# Side-chain swaps at the interface between a nanobody and a PepSY domain-containing protein

## The target and its site

The target is a PepSY domain-containing protein from Thermaceae, possibly a single domain of it, and the binder is a nanobody (VHH).

Target sequence: MLEVKEAVRIAMDYIQSLYSEKQLPELRLEEVELTPDNQFWEVTLSFVVREPTAYLSLGEAARTREYKVFRINAETGQVQSMKIRRF

Starting nanobody: QVQLVESGGGLVQPGGSLRLSCAASGFNLGLYAMGWFRQDPGKEREFVAALELLGDSAAYADSVKGRFTISRDNAKNTLYLQMNNPKPEDTAVYYCARRRPGGPYNSAGGYDYWGQGTQVTVSS

Predicted structure:
Amino acid sequence: MLEVKEAVRIAMDYIQSLYSEKQLPELRLEEVELTPDNQFWEVTLSFVVREPTAYLSLGEAARTREYKVFRINAETGQVQSMKIRRF
Amino acid sequence: QVQLVESGGGLVQPGGSLRLSCAASGFNLGLYAMGWFRQDPGKEREFVAALELLGDSAAYADSVKGRFTISRDNAKNTLYLQMNNPKPEDTAVYYCARRRPGGPYNSAGGYDYWGQGTQVTVSS
Repeated sequence: MLEVKEAVRIAMDYIQSLYSEKQLPELRLEEVELTPDNQFWEVTLSFVVREPTAYLSLGEAARTREYKVFRINAETGQVQSMKIRRF
Repeated sequence: QVQLVESGGGLVQPGGSLRLSCAASGFNLGLYAMGWFRQDPGKEREFVAALELLGDSAAYADSVKGRFTISRDNAKNTLYLQMNNPKPEDTAVYYCARRRPGGPYNSAGGYDYWGQGTQVTVSS
């Protein structure tokens, strides 16, 4: 079974293989959970998304975070899915 | 059932030290970002310190940097706040809290589970 830190490394490597550094500002680990059946690590990462069409009163673009949850096979380290996570 | 229980508060002299403990149950403390906040009566909870999950990465309010240290013991499922050189303005009820996914580390609104608090009084 993969260690939790290895599952996190796999998720980080995976998202960085799909997106440029410019597309992932302030990438952050949010949560790690093993599924109840111990088959998968669920790793949640987030990064800043700037909304250029919405402005604060001082002319600053509005900032939000997008969340991706990675389901990673706890035995093999294969990424089964990367999905948007909403709270 | 998630539960957080603070202990170790009390009266301390300026320049002394005190260690607060936060015993967690119902979850693995090492897998969550955690924080310490403090509150005077009638005021909002003020950020003190935060510790990220899985490692030793911590952030502190400017007013406590260099004096307070947040840490955890995963074997005991317990979070700590070491308070060195406390000042009278550090007098407050101290709360530990678990950060919700997506919560800001330095705002009480970023945390979804709270303890009941422990009183720290620094004599003047």

The modelled site spans a helix near the target's N-terminus, several strands and the C-terminal loop, and offers both charged and nonpolar side chains. All structures and binding outcomes here are computed, not measured.

Numbering is sequential along each chain and follows no antibody scheme. Swaps are always in the binder, and each variant is built on and compared with the current lead, the best design so far. The first lead is the starting nanobody, which has no reliable placement on the target.

## The three binding loops

Variant 1 carries p.Tyr32His/p.Pro101Phe/p.Gly102His, and its predicted affinity is down. The swaps put a smaller, more polar ring in CDR1 and two aromatic rings in CDR3. Neither this variant nor the lead docks convincingly, so contacts cannot explain the decline.

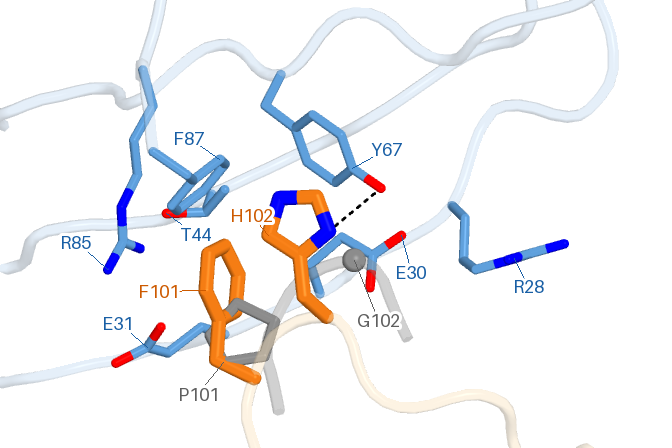
Swaps p.Pro101Phe/p.Gly102His, with old side chains in gray, new ones in orange and target residues, including Glu31, Tyr67 and Phe87, in blue. These views use one predicted model apiece and draw its polar contacts as dashes; the text counts only contacts that most of the models share.

Following p.Ala33Gly/p.Pro101Phe/p.Gly102His, variant 2 is predicted to bind more weakly than the current lead. The same CDR3 pair now comes with the removal of a methyl group from CDR1. The placement remains uncertain, leaving the result unexplained, and the starting design stays the lead.

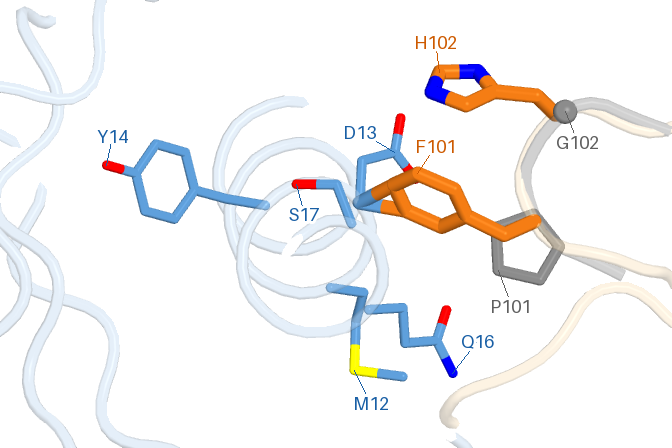
Swaps p.Pro101Phe/p.Gly102His, with the old binder laid onto the new pose, beside target Met12, Asp13, Tyr14, Gln16 and Ser17.

For variant 3, p.Leu31Tyr/p.Leu53Pro/p.Pro101Phe, the prediction is that binding is up. A defined interface now appears. In CDR1, Tyr31 rests against target Val4, Val32 and Trp41, and its backbone hydrogen-bonds to that of target Val32. In CDR2, Pro53 meets target Leu29. In CDR3, Phe101 lies among target Glu31, Tyr67, Arg85, Arg86 and Phe87. Burial of nonpolar surface by all three loops plausibly explains the gain, though this variant cannot apportion the credit. All three swaps are carried forward.

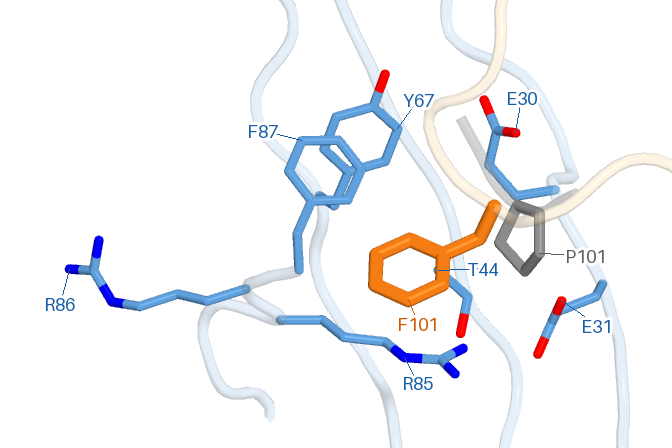
Swap p.Pro101Phe among target residues including Glu31, Tyr67, Arg85, Arg86 and Phe87.

Compared with the current lead, variant 4, carrying p.Tyr32Val/p.Phe101Lys/p.Gly102Val, shows a large loss of predicted affinity. In the lead, binder Tyr32 leans on target Glu31, binder Phe101 sits beside target Tyr67 and Phe87, and binder Gly102 grazes those rings and target Glu30. The variant has no dependable pose. Losing two aromatic rings may be responsible, as may placing lysine near target Arg85 and Arg86.

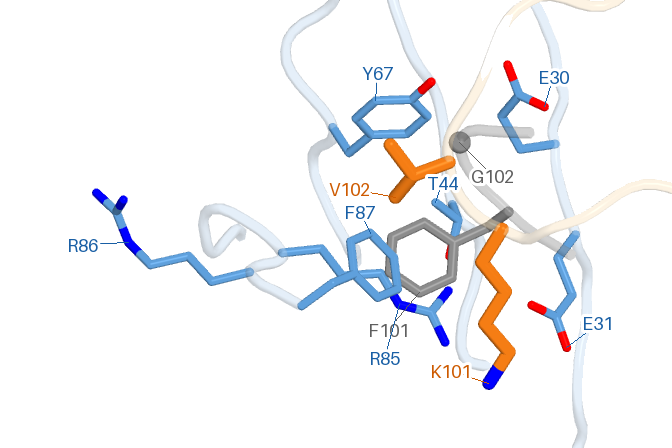
Swaps p.Phe101Lys/p.Gly102Val with target residues including Glu30, Glu31, Tyr67, Arg85 and Phe87.

## CDR1 position 31 and the neighbouring loops

Variant 5, bearing p.Tyr31Asn, is modelled to engage the target far less tightly than the current lead does. The ring that covers target Val4, Val32 and Trp41 gives way to a short polar amide, and the binder can no longer be placed reliably. Asparagine could still make the backbone hydrogen bond, so lost nonpolar packing is the likelier cause.

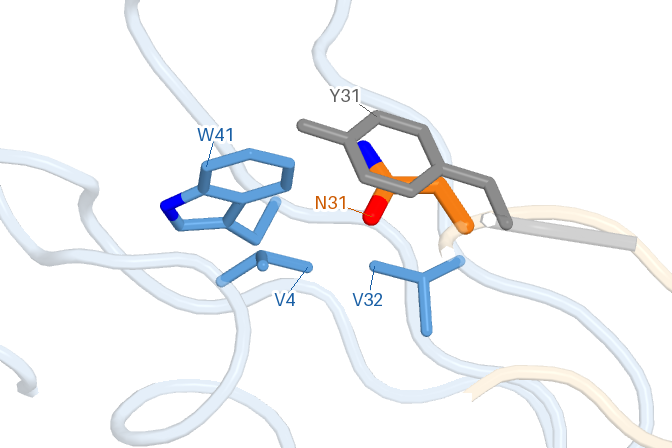
Swap p.Tyr31Asn beside target Val4, Val32 and Trp41.

With p.Tyr31Ser in place, variant 6 falls far short of the current lead in predicted binding. Serine keeps a hydroxyl but has almost no carbon surface to offer the target's valines and tryptophan, and again no settled pose emerges. A hydroxyl alone appears unable to stand in for tyrosine.

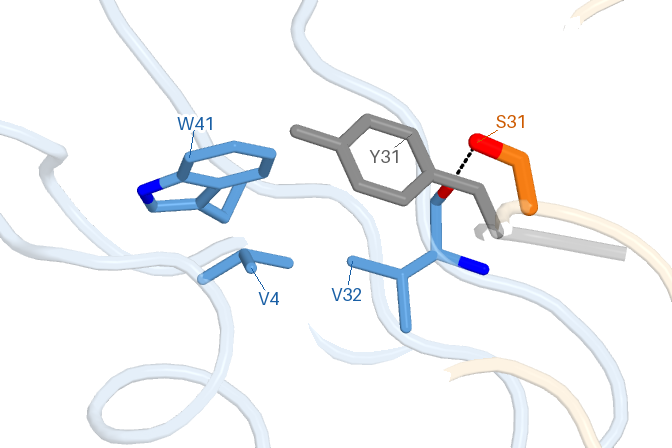
Swap p.Tyr31Ser beside target Val4, Val32 and Trp41.

Variant 7 carries p.Tyr31His/p.Pro53Tyr/p.Arg99Tyr, and its predicted affinity is sharply down. Histidine is a more polar ring at position 31, and tyrosine is much bulkier than the proline against target Leu29. Replacing CDR3 Arg99 removes a like charge near target Arg28, but also a salt bridge to target Glu30. Without a trustworthy pose, these possible costs cannot be separated, and variant 3 remains the lead.

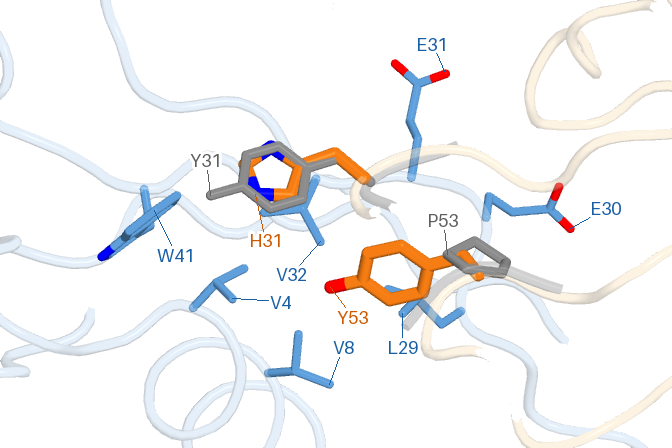
Swaps p.Tyr31His/p.Pro53Tyr, laid onto the earlier design's pose, with target residues including Val4, Leu29, Val32 and Trp41.

## CDR3 and the target's acidic strand

Following p.Gly102His, variant 8 is predicted to bind far more strongly than the current lead. Glycine only brushes target Glu30, Tyr67 and Phe87, whereas histidine packs against both aromatic rings, probably filling space that glycine leaves open. Next door, binder Phe101 gains contact with target Thr44 and loses it with target Arg86. This single swap is kept. It also occurs in variants 1 and 2, which shows that a losing combination can contain a useful swap.

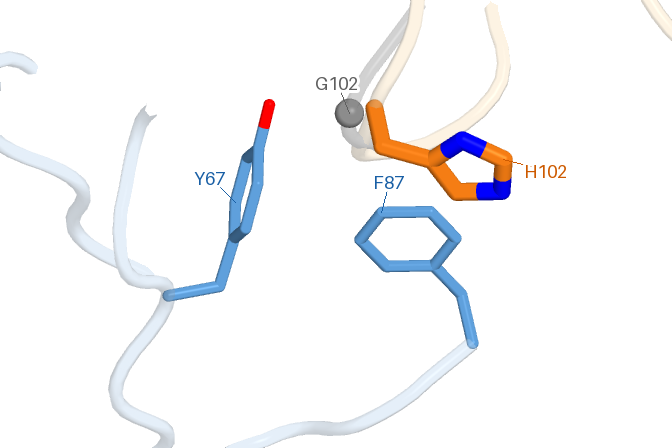
Swap p.Gly102His beside target Tyr67 and Phe87.

For variant 9, p.Tyr105Ile, the prediction is that binding is essentially flat. Although position 105 lies in CDR3, neither tyrosine nor isoleucine makes lasting contact with the target, which probably explains the tolerance. The swap is not retained.

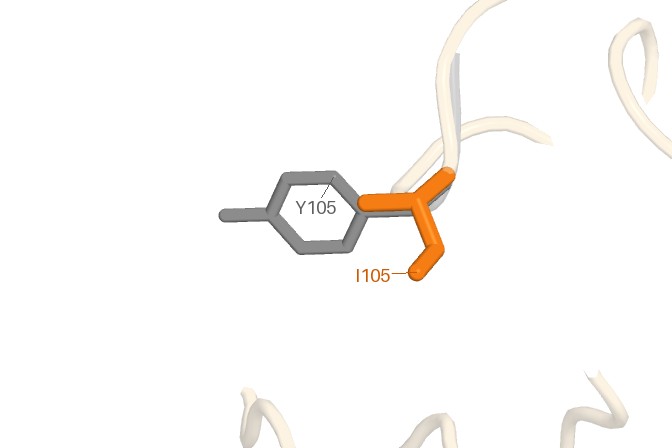
Swap p.Tyr105Ile, with no target residue close enough to be drawn.

Compared with the current lead, variant 10, carrying p.Tyr32His/p.Ala33Gly/p.Asp112Ala, shows a gain in predicted affinity. Binder His32 keeps the tyrosine's contact with target Glu31 and its hydrogen bond to target Glu33, and now also packs against Glu33. Binder residue 33 skims target Glu30 before and after, while CDR3 residue 112 has no persistent contact in either form.

The compact histidine may fit the acidic strand better, and removing an aspartate may ease long-range repulsion, but no swap is isolated. All three enter the lead. The two CDR1 swaps appear separately in variants 1 and 2, so any benefit from them may depend on the rest of the interface.

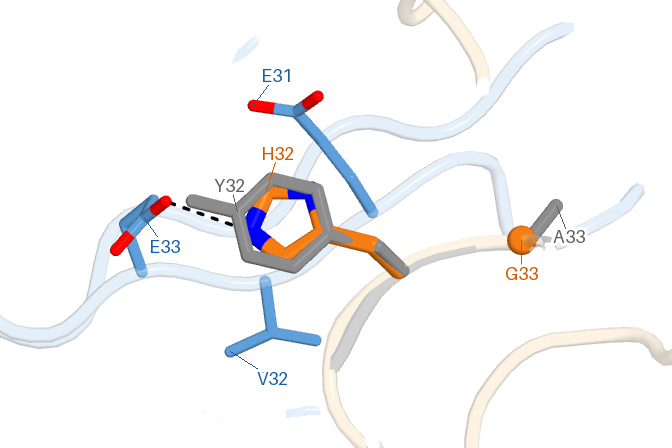
Swaps p.Tyr32His/p.Ala33Gly beside target Glu31, Val32 and Glu33.

Variant 11, bearing p.His32Asn/p.Pro53Lys/p.His102Trp, is modelled to engage the target far less tightly than the current lead does. It shortens the side chain facing target Glu31 and Glu33, brings a charge toward target Leu29, and enlarges the ring beside target Tyr67 and Phe87. Any of these could spoil the fit, but the placement is too uncertain to say which.

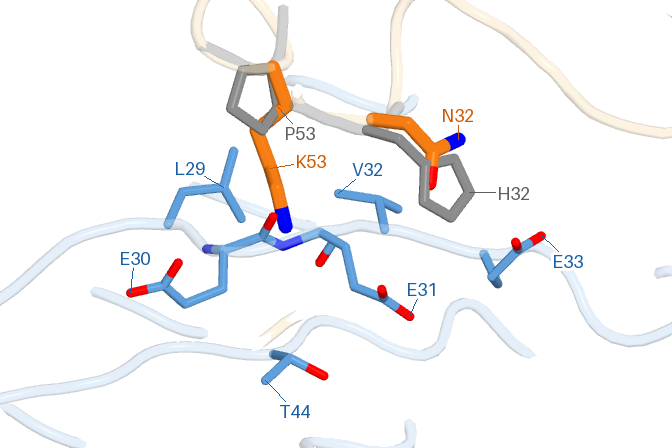
Swaps p.His32Asn/p.Pro53Lys, laid onto the earlier design's pose, with target residues including Leu29, Glu31 and Glu33.

With p.Gly33Asn/p.Arg98Met/p.Phe101Ile in place, variant 12 greatly underperforms the current lead in predicted binding. In CDR3, Arg98 forms a salt bridge with target Glu33, whereas neutral Met98 finds no stable partner. Binder His32 also loses its hydrogen bond and packing with that glutamate. Binder Ile101 keeps target Glu31, Tyr67 and Phe87 and adds Glu30, but loses Thr44 and Arg85. A new hydrogen bond from binder Asn33 to the backbone of target Glu30 does not compensate. Releasing target Glu33 and losing the ring at position 101 may both contribute.

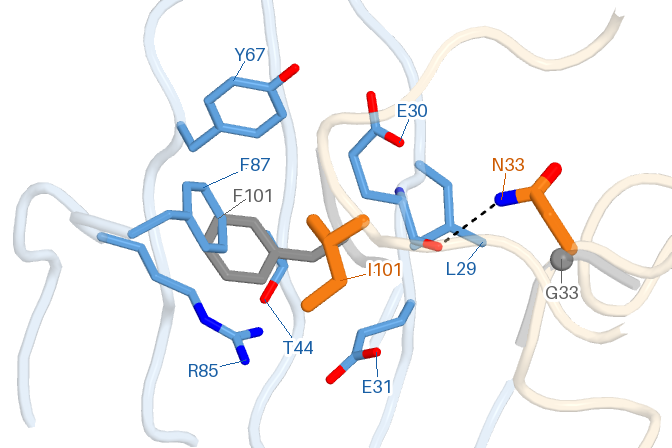
Swaps p.Gly33Asn/p.Phe101Ile with target residues including Glu30, Thr44, Tyr67, Arg85 and Phe87.

Variant 13 carries p.Tyr31Thr/p.Leu54Gln/p.Phe101Trp, and its predicted affinity is steeply down. In the lead, CDR2 Leu54 lies against target Val4 and Leu29, adjoining the patch covered by binder Tyr31. Both binder positions become more polar, while tryptophan may be too large for the space between target Thr44, Tyr67 and Arg85. No clear pose is available to test either explanation.

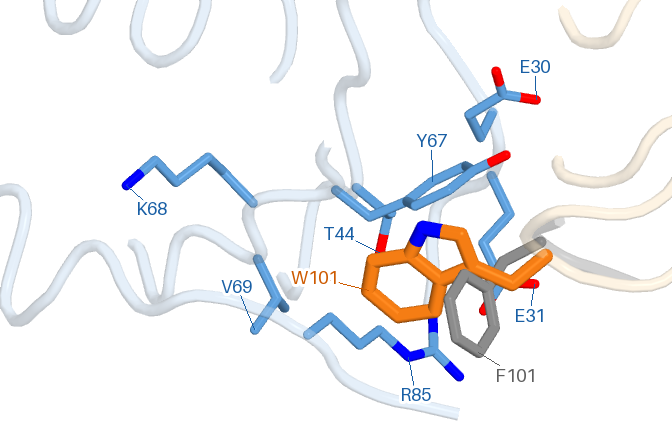
Swap p.Phe101Trp, laid onto the earlier design's pose, with target residues including Glu31, Thr44, Tyr67 and Arg85.

Following p.His32Arg/p.Leu54Gln/p.Phe101Gln, variant 14 is predicted to bind far more weakly than the current lead. Arginine might seem suited to target Glu31 and Glu33, but it arrives with polar replacements for two nonpolar packing residues, and the defined pose is lost. Complementary charge appears insufficient in this combination, although the effect of arginine alone is unknown.

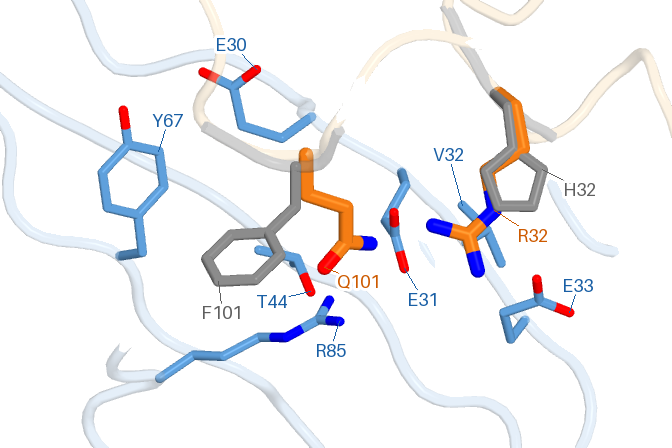
Swaps p.His32Arg/p.Phe101Gln, laid onto the earlier design's pose, with target residues including Glu31, Glu33, Tyr67 and Arg85.

## The target patch of Val4, Val32 and Trp41

For variant 15, p.Tyr31Arg, the prediction is that binding is down by a wide margin. Arginine is large, but it brings a flexible, charged side chain to the nonpolar patch that tyrosine covers, and the binder finds no reliable placement. Size alone seems not to satisfy this position.

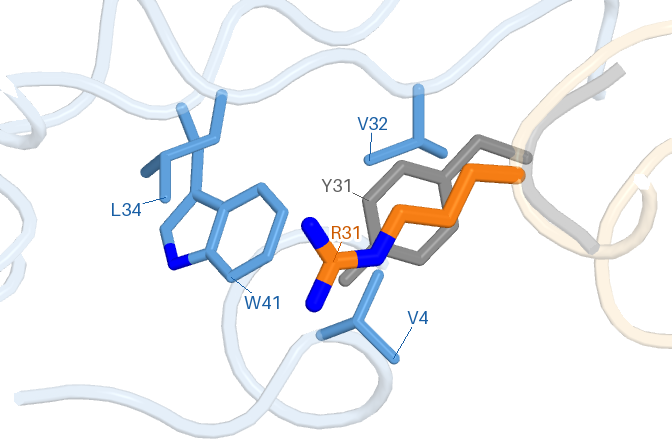
Swap p.Tyr31Arg beside target Val4, Val32, Leu34 and Trp41.

Compared with the current lead, variant 16, carrying p.Tyr31Leu, shows a loss of predicted affinity, though a milder one. This return to the starting residue preserves packing with target Val4 and Val32 and the backbone hydrogen bond, but contact with target Trp41 disappears. Binder Leu54 gains contact with target Val8 without making up the difference. Leucine appears to have suitable chemistry but to lack the reach of a ring.

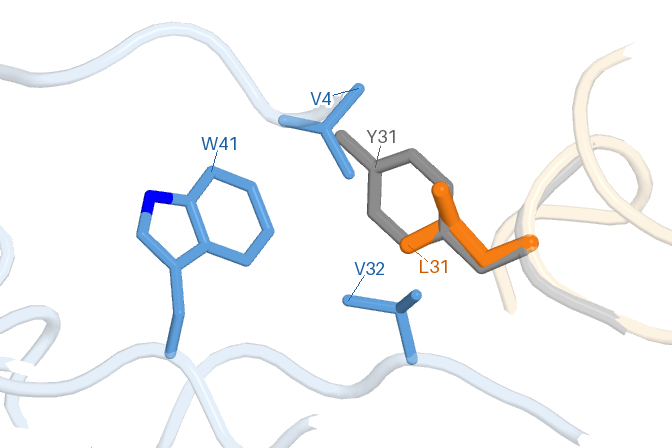
Swap p.Tyr31Leu beside target Val4, Val32 and Trp41.

Variant 17, bearing p.Tyr31Phe, is modelled to engage the target about as tightly as the current lead does. Phenylalanine reproduces the contacts with target Val4, Val32 and Trp41, along with the backbone hydrogen bond. This suggests that the ring does the work and the hydroxyl is dispensable. The lead keeps Tyr31.

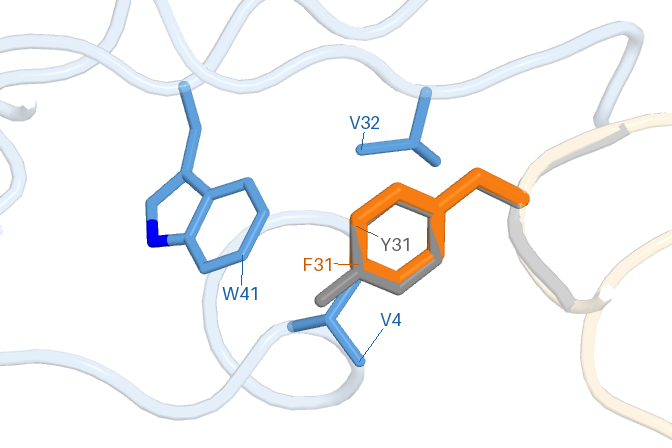
Swap p.Tyr31Phe beside target Val4, Val32 and Trp41.

## The whole interface

The best design overall is variant 10, which carries p.Leu31Tyr/p.Tyr32His/p.Ala33Gly/p.Leu53Pro/p.Pro101Phe/p.Gly102His/p.Asp112Ala relative to the start. Its predicted binding is far better than that of the starting nanobody, and its interface is modelled with confidence.

Final sequence: QVQLVESGGGLVQPGGSLRLSCAASGFNLGYHGMGWFRQDPGKEREFVAALEPLGDSAAYADSVKGRFTISRDNAKNTLYLQMNNPKPEDTAVYYCARRRFHGPYNSAGGYAYWGQGTQVTVSS

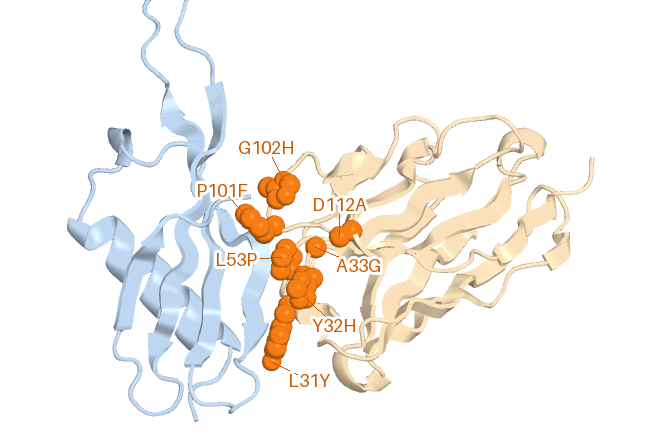
The whole final complex, with the target in pale blue, the binder in pale orange and side chains that differ from the start as orange spheres.

The predictions favor a binder that covers two ring-bearing target patches and pairs with the acidic strand. Single swaps give the firmest evidence: binder position 31 prefers tyrosine or phenylalanine against target Val4, Val32 and Trp41, and position 102 does much better with histidine than glycine against target Tyr67 and Phe87.

Contacts and combined swaps support the rest less directly. They favor binder Phe101 among target Glu31, Thr44, Tyr67, Arg85 and Phe87, and nonpolar binder Pro53 and Leu54 over target Leu29. Along the acidic strand, they favor binder His32 and Arg98 on target Glu33, and binder Arg99 on target Glu30 despite the nearby target Arg28.

The predictions disfavor small polar or charged side chains at binder position 31 and, less severely, leucine. They also discourage combinations that replace Phe101, put bulk or charge at position 53, make position 54 polar, or remove either salt-bridging arginine.